A nanobody against a bacterial addiction module antitoxin

The starting design was a nanobody whose three CDR loops and one framework residue rested against a strand and neighbouring helical surface of a bacterial addiction module antitoxin. Nothing was measured in a binding experiment: every structure and outcome here came from a predictive model.

The target sequence: MPYDLRVDRQVIKDVGHLDPKIFRQVVTRILELGQNPRPHDSEELKAYRDPKVPGRKGFRADQGEYRVLYTVDEARKVVIVFRVAHRHEVYRVT

The starting nanobody: QVQLVETGGGLVQPGGSLRLSCTASGFSFDFGILTWYRQAPGKQRELVAVIYSGGDVSNYTDSVRGRFTISRDNTKNMVYLQMNSLKPEDTAVYYCNVGSSRSWGQGTQVTVSS

Modelled complex:
Amino acid sequence: MPYDLRVDRQVIKDVGHLDPKIFRQVVTRILELGQNPRPHDSEELKAYRDPKVPGRKGFRADQGEYRVLYTVDEARKVVIVFRVAHRHEVYRVT
Amino acid sequence: QVQLVETGGGLVQPGGSLRLSCTASGFSFDFGILTWYRQAPGKQRELVAVIYSGGDVSNYTDSVRGRFTISRDNTKNMVYLQMNSLKPEDTAVYYCNVGSSRSWGQGTQVTVSS
Repeated sequence: MPYDLRVDRQVIKDVGHLDPKIFRQVVTRILELGQNPRPHDSEELKAYRDPKVPGRKGFRADQGEYRVLYTVDEARKVVIVFRVAHRHEVYRVT
Repeated sequence: QVQLVETGGGLVQPGGSLRLSCTASGFSFDFGILTWYRQAPGKQRELVAVIYSGGDVSNYTDSVRGRFTISRDNTKNMVYLQMNSLKPEDTAVYYCNVGSSRSWGQGTQVTVSS
């Protein structure tokens, strides 16, 4: 079930400084989420609090040491990628 | 929804140049990521270049770095790929994509041969 893929402007900032190989890998991973938003290695973000829609669940999909953070709107078939972060970074609500 | 039209391909000699253009049409163009892919005969489609719609950040697969330049003109909904110093290995059908689009255009053939 393909989804409409949206990428938040913050993601542009998040990936703009990545090493070129990692950048390519992360971008490819992001595009794949539009085809399958729940790959078997995706994981729900239990502490995630959506600022726009209370109760909306967040997810992550890993690419090497980086995490692609996203939400899924099943009713509209939309995937929204809102952050890319190194696994050791603090993300959301800084 | 999104329709993609690639143009500018052709037959060139090694060392030559081509400029590819991609017109994206549809109602929601602001996807944040604009891309070029290519597919050589018998190979899977591969990412060639990316650029962000909101900035000057671009990147390339290693085999084209320094030879290819991706660019965009958001006022015209156009994405470009300037290809210099072309090699026979660059022979492929080239496709653009605009972030969330699952649709592909027909592509534009680039053939580099003597």

Residues are numbered sequentially along each chain, without an antibody numbering scheme. In CDR1, I33 lay against target V7. In CDR2, V50 and N59 met target F23, while framework L47 touched target R24. From CDR3, S100 reached target L5 and R102 reached target Q35. Every replacement was made in the nanobody, and each variant was compared with its parent, the best design up to that point.

The first variant combined S28K in CDR1 with G99L in CDR3. S28 had no lasting contact with the target, and G99 only grazed target L31. Predicted affinity was lower. The model could not place this variant with confidence, and the two replacements could not be judged separately.

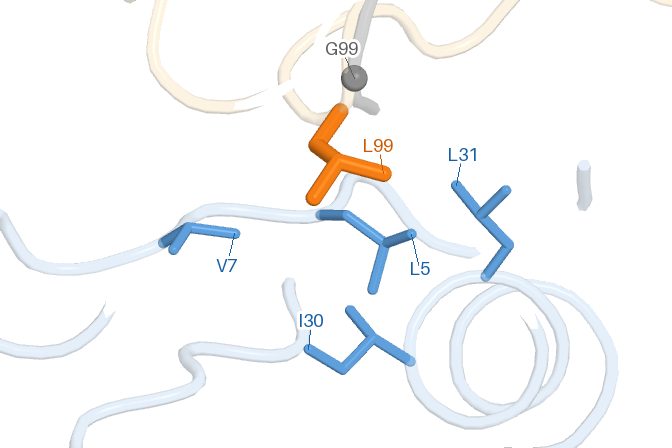
G99L near target L5, V7, I30 and L31, with the old side chain gray, the new one orange and target residues blue. These views use one predicted model apiece and draw its polar contacts as dashes; only those that persist from model to model count as bonds in the text.

S100T added a methyl group to the CDR3 serine that lay against target L5. This variant ranked lower. It had no reliable pose, so contacts offered no explanation.

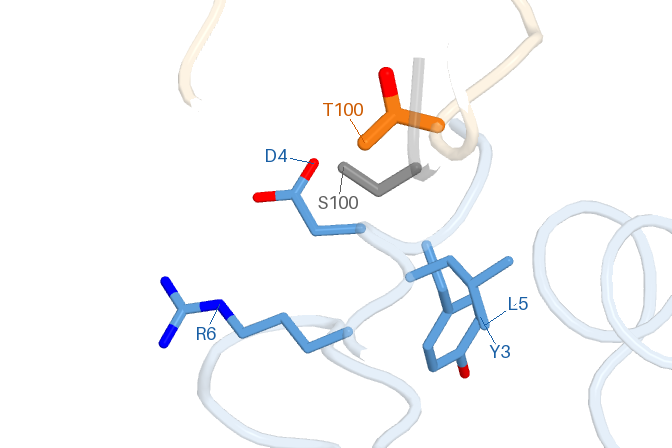
S100T with target Y3, D4, L5 and R6.

N59I and R102L together put hydrophobic side chains where polar ones had touched target F23 and Q35, respectively. The pair was less likely to bind, by the model. Its placement was uncertain, and either replacement could have been responsible.

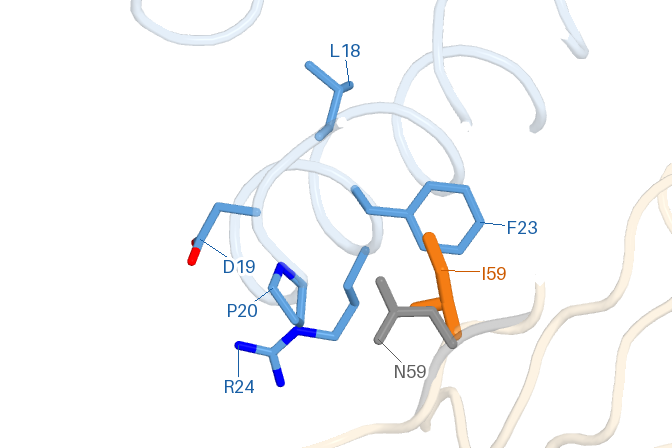
N59I, with the variant laid onto the earlier design's pose, near target P20, F23 and R24.

G99M gave a long, flexible side chain to the glycine that grazed target L31. The variant was predicted to bind more weakly. Again no trustworthy pose emerged. Both variants with a bulky residue here had lost ground, suggesting little room or a need for glycine's backbone freedom.

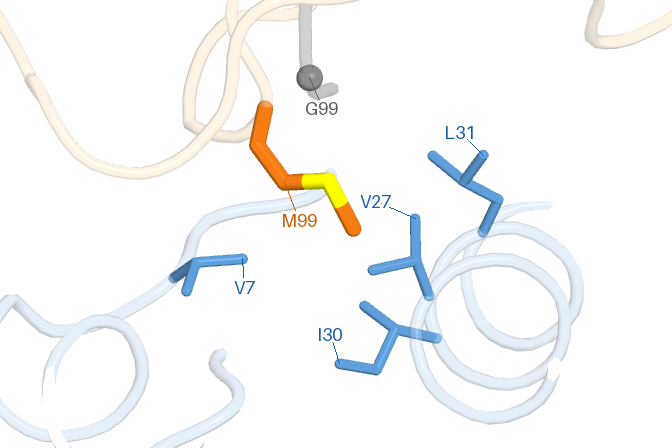
G99M with target V7, V27, I30 and L31.

Y52L exchanged a CDR2 tyrosine, in only glancing contact with target I12, for leucine. Predicted affinity was far higher, and this became the parent. L52 nestled against target I12 and the pose shifted. Binder F31 gained a backbone hydrogen bond with target V7, and binder T35 and L47 met target L31, while the L47 contact with target R24 and the R102 contact with target Q35 disappeared. The smaller, nonpolar side chain probably fitted the helix better and let the whole nanobody settle differently.

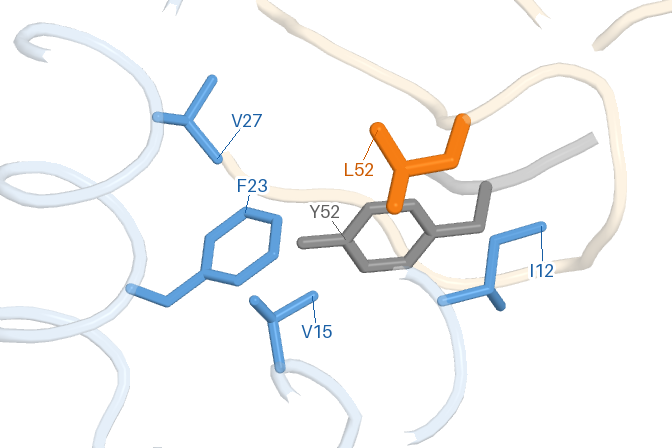
Y52L with target I12, V15, F23 and V27.

F31D put an acid in CDR1, where phenylalanine had leaned on target V7 and R9 and made that backbone bond. The modelled interface deteriorated. D31 kept the bond and touched target R6, but CDR3 rearranged, losing hydrogen bonds from G99 to target L5 and from S100 to target D4. Those losses may have outweighed the new contacts.

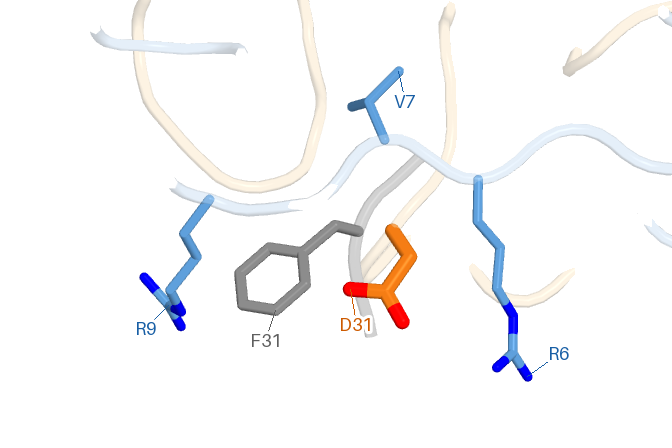
F31D with target R6, V7 and R9.

The next variant carried G55H and R102T. G55 in CDR2 skimmed target I12, while R102 now touched target P2, formed a salt bridge with target D4 and hydrogen bonded to the backbone of target R76. The combination ranked lower. H55 only brushed target V7 and R9, and T102 rested on target Q35. The salt bridge and the F31 backbone bond were both gone, though the blame could not be divided between the replacements.

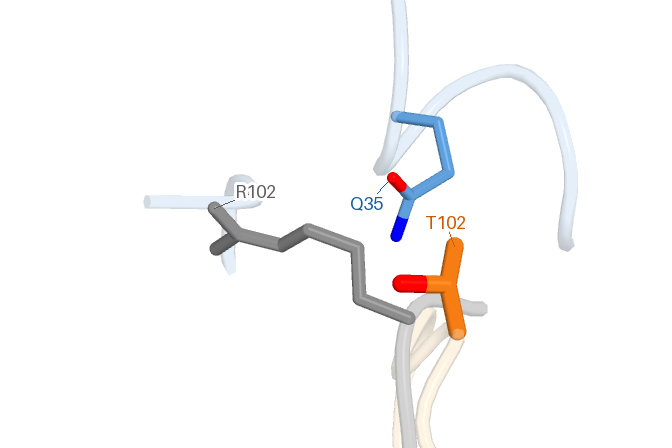
R102T near target Q35, with the old binder laid onto the new pose.

R102V changed that arginine alone, with its links to target P2, D4 and R76. Predicted affinity was lower. V102 lay against target Q35, the pose moved, and binder T35 and L47 left target L31. A short, neutral side chain presumably could not replace the charged anchor at target D4.

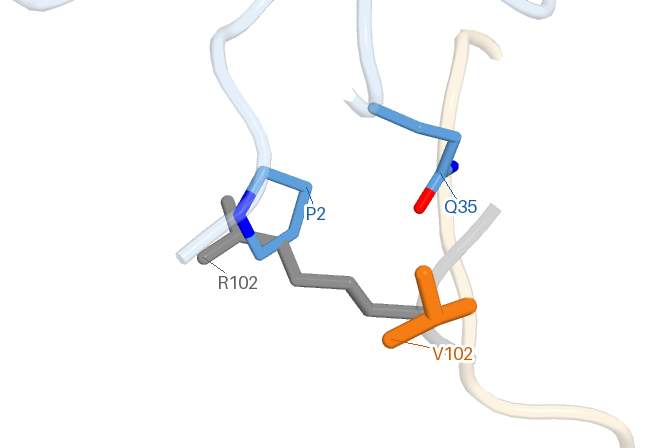
R102V near target P2 and Q35, with the old binder laid onto the new pose.

G55F placed an aromatic ring at the glycine skimming target I12. By the model, the variant was far less likely to bind. No dependable pose was found. Glycines often enable tight turns, and both larger residues tried here had appeared in lower-ranked variants, so the loop may have needed its glycine.

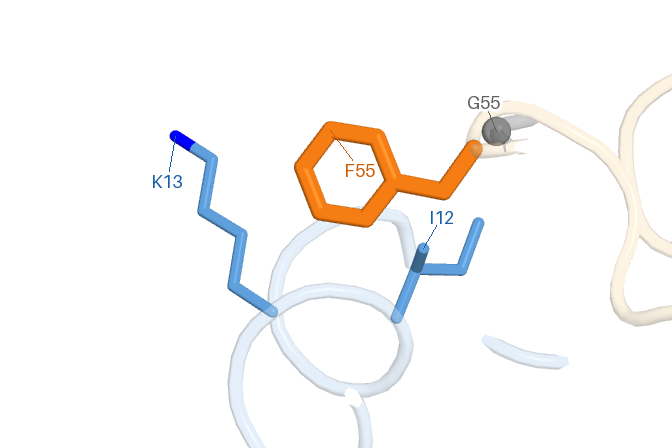
G55F with target I12 and K13.

R102N offered a neutral, polar amide in place of the arginine paired with target D4. It was predicted to bind more weakly. N102 still touched target P2 and hydrogen bonded to target Q35, but the pose shifted and G99 lost its backbone bond with target L5. Polarity alone apparently could not substitute for arginine's reach and charge.

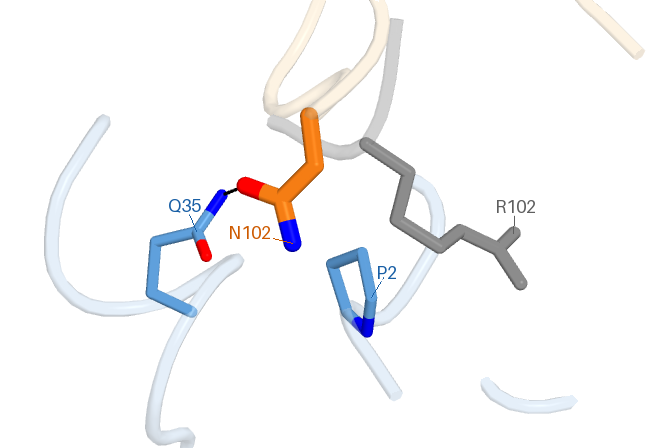
R102N near target P2 and Q35, with the old binder laid onto the new pose.

I33L swapped isomers at a CDR1 position nestled among target L5, V7, I30 and L31. The modelled interface deteriorated. L33 kept only target L31, and the F31 backbone bond with target V7 vanished. Isoleucine's branching close to the backbone probably suited this hydrophobic patch better.

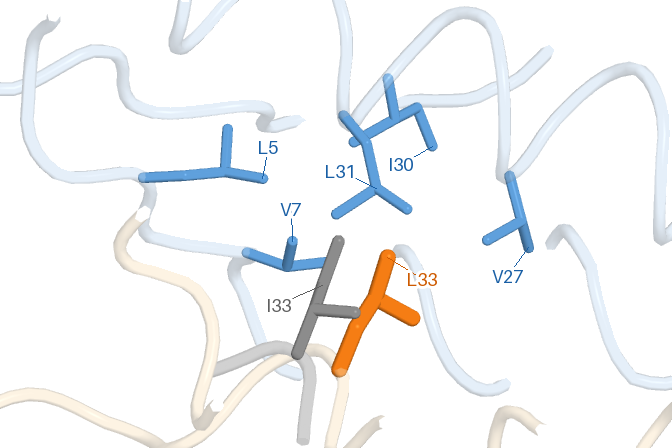
I33L with target L5, V7, V27, I30 and L31.

F29I altered a CDR1 residue with no persistent target contact. Predicted affinity was essentially unchanged, and the parent was retained. I29 also stayed clear of the target, which probably explained the indifference, although binder T35 and L47 lost touch with target L31.

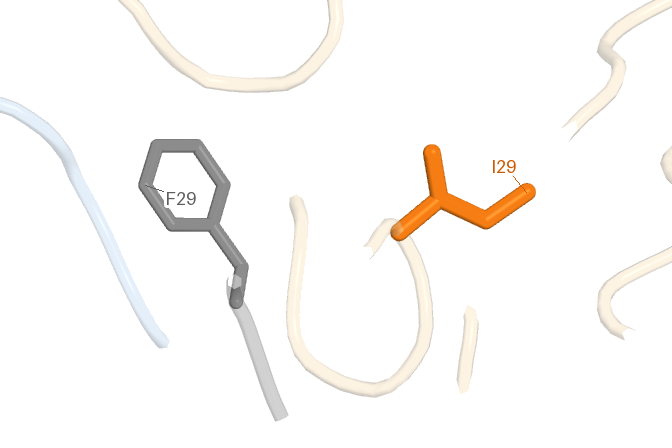
F29I, with the old binder laid onto the new pose and no target residue close enough to draw.

N59T replaced a CDR2 asparagine that touched target F23 and hydrogen bonded to the backbone of target P20. The variant was predicted to bind more tightly and became the parent. T59 gave up the hydrogen bond but lay against both target F23 and R24. A compact side chain with a methyl group may have fitted this helix face better. Isoleucine had been tried here only in the starting design, alongside R102L, so it offered no fair comparison.

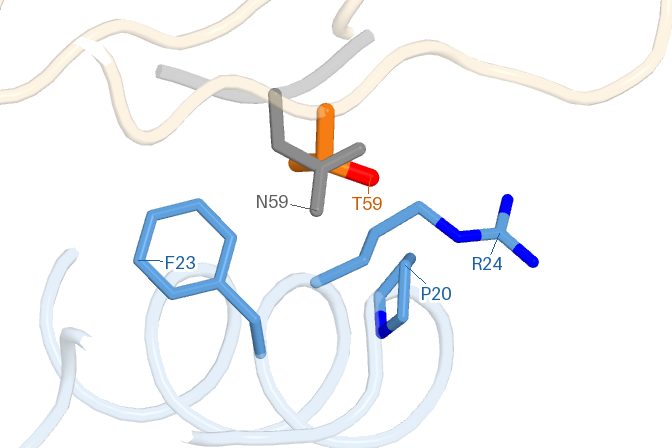
N59T with target P20, F23 and R24.

S100G and R102L changed the two CDR3 residues that held target D4, by a hydrogen bond and a salt bridge respectively. Predicted affinity was far lower. G100 only brushed target Y3 and L5, L102 kept just target P2, and binder S101 lost its hydrogen bonds to target Y3 and Q35. Stripping this polar network was the likely cost of the pair.

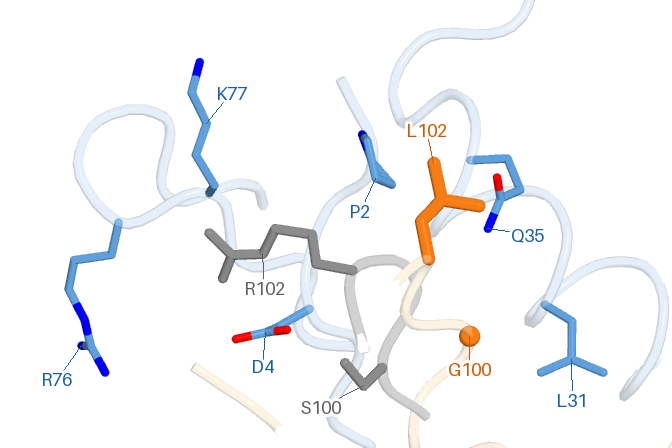
S100G and R102L with target P2, D4, Q35 and R76.

F31D was then made in the parent carrying Y52L and N59T, where F31 lightly touched target R6 and V7. It ranked far lower. D31 made a backbone bond with target V7, but CDR3 lost hydrogen bonds from S100 to target D4 and from S101 to target Q35. These distant changes did not clearly explain so large a drop.

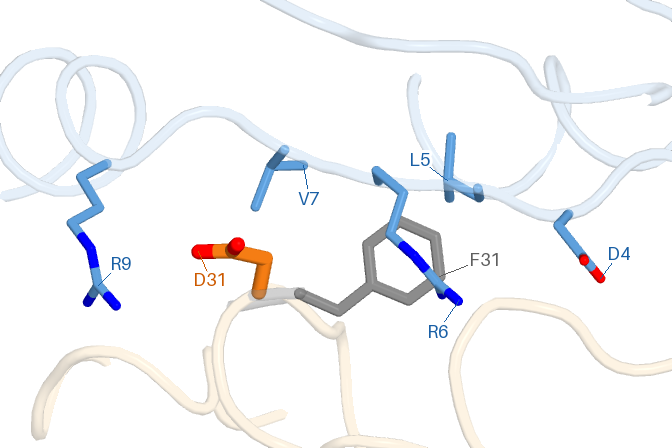
F31D with target D4, L5, R6, V7 and R9.

V57R introduced a long, basic side chain at a CDR2 valine resting on target F23. The modelled interface improved, making this the parent. R57 kept the F23 contact and hydrogen bonded to the backbone of target V15, G16 and L18, although binder S101 lost a backbone bond to target D4. Carbonyl oxygens at the end of a helix lack their usual partners, and arginine probably helped by capping them.

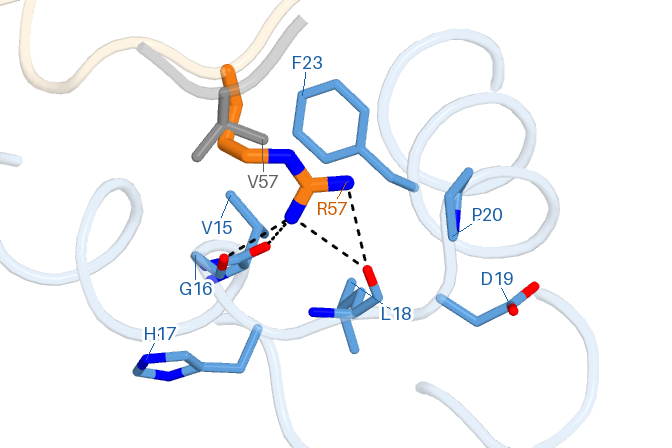
V57R with target V15, G16, L18 and F23.

F31D was next combined with S58G in CDR2. In this parent, F31 lay against target R6 and made the backbone bond with target V7, while S58 grazed target F23. Predicted affinity was higher, and both replacements were kept. D31 retained those contacts and added a salt bridge with target R6, whereas G58 still only grazed target F23. Binder I33, L52 and T59 gained contacts with target L5, V7 and V27, respectively, while a few others lapsed, including the S100 bond to target D4. The salt bridge may have helped, but F31D alone had twice ranked lower in earlier parents, so the gain could have depended on G58, on R57 or on the combination.

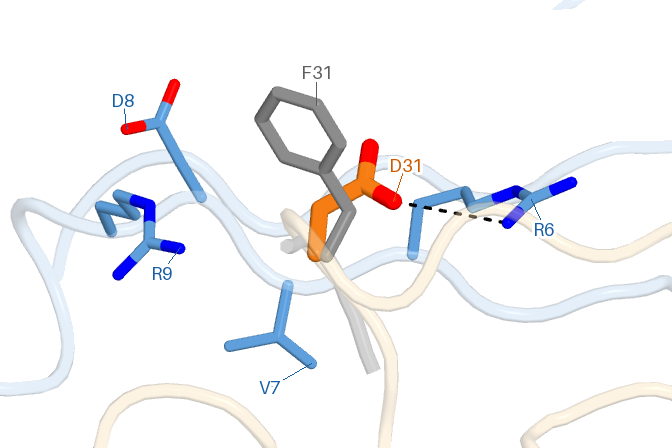
F31D with target R6, V7, D8 and R9.

That variant was the best overall. It carried F31D, Y52L, V57R, S58G and N59T, ranked far higher than the starting design, and had a confidently predicted interface.

The final nanobody: QVQLVETGGGLVQPGGSLRLSCTASGFSFDDGILTWYRQAPGKQRELVAVILSGGDRGTYTDSVRGRFTISRDNTKNMVYLQMNSLKPEDTAVYYCNVGSSRSWGQGTQVTVSS

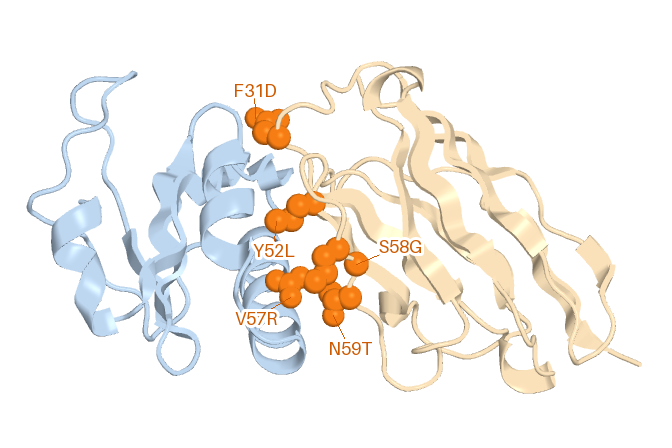
The whole final complex, with the target pale blue, the binder pale orange and side chains that differ from the start shown as orange spheres.

For this target, the predictions favored a hydrophobic centre with precisely placed polar contacts around it. At the centre, binder I33 covered target L5, V7 and L31, L52 met target V7 and I12, and L47 and V50 lay against target L31 and V27. Shape mattered, with isoleucine preferred over leucine at 33 and leucine over tyrosine at 52. Beside target F23, the model favored compact threonine at 59 and an arginine at 57 that could reach the target backbone.

Along the target's strand, binder positions 31 and 99 made backbone bonds with V7 and L5, and a long, positive side chain at 102 paired with target D4. Binder D62 formed a salt bridge with target R24, though binder R65 placed a like charge nearby, and neither position was varied. The predictions argued against bulk at binder positions 55 and 99, against replacing S100 or R102, and against assuming that an acid at 31 would help alone, since it was favored only in the company of R57 and G58.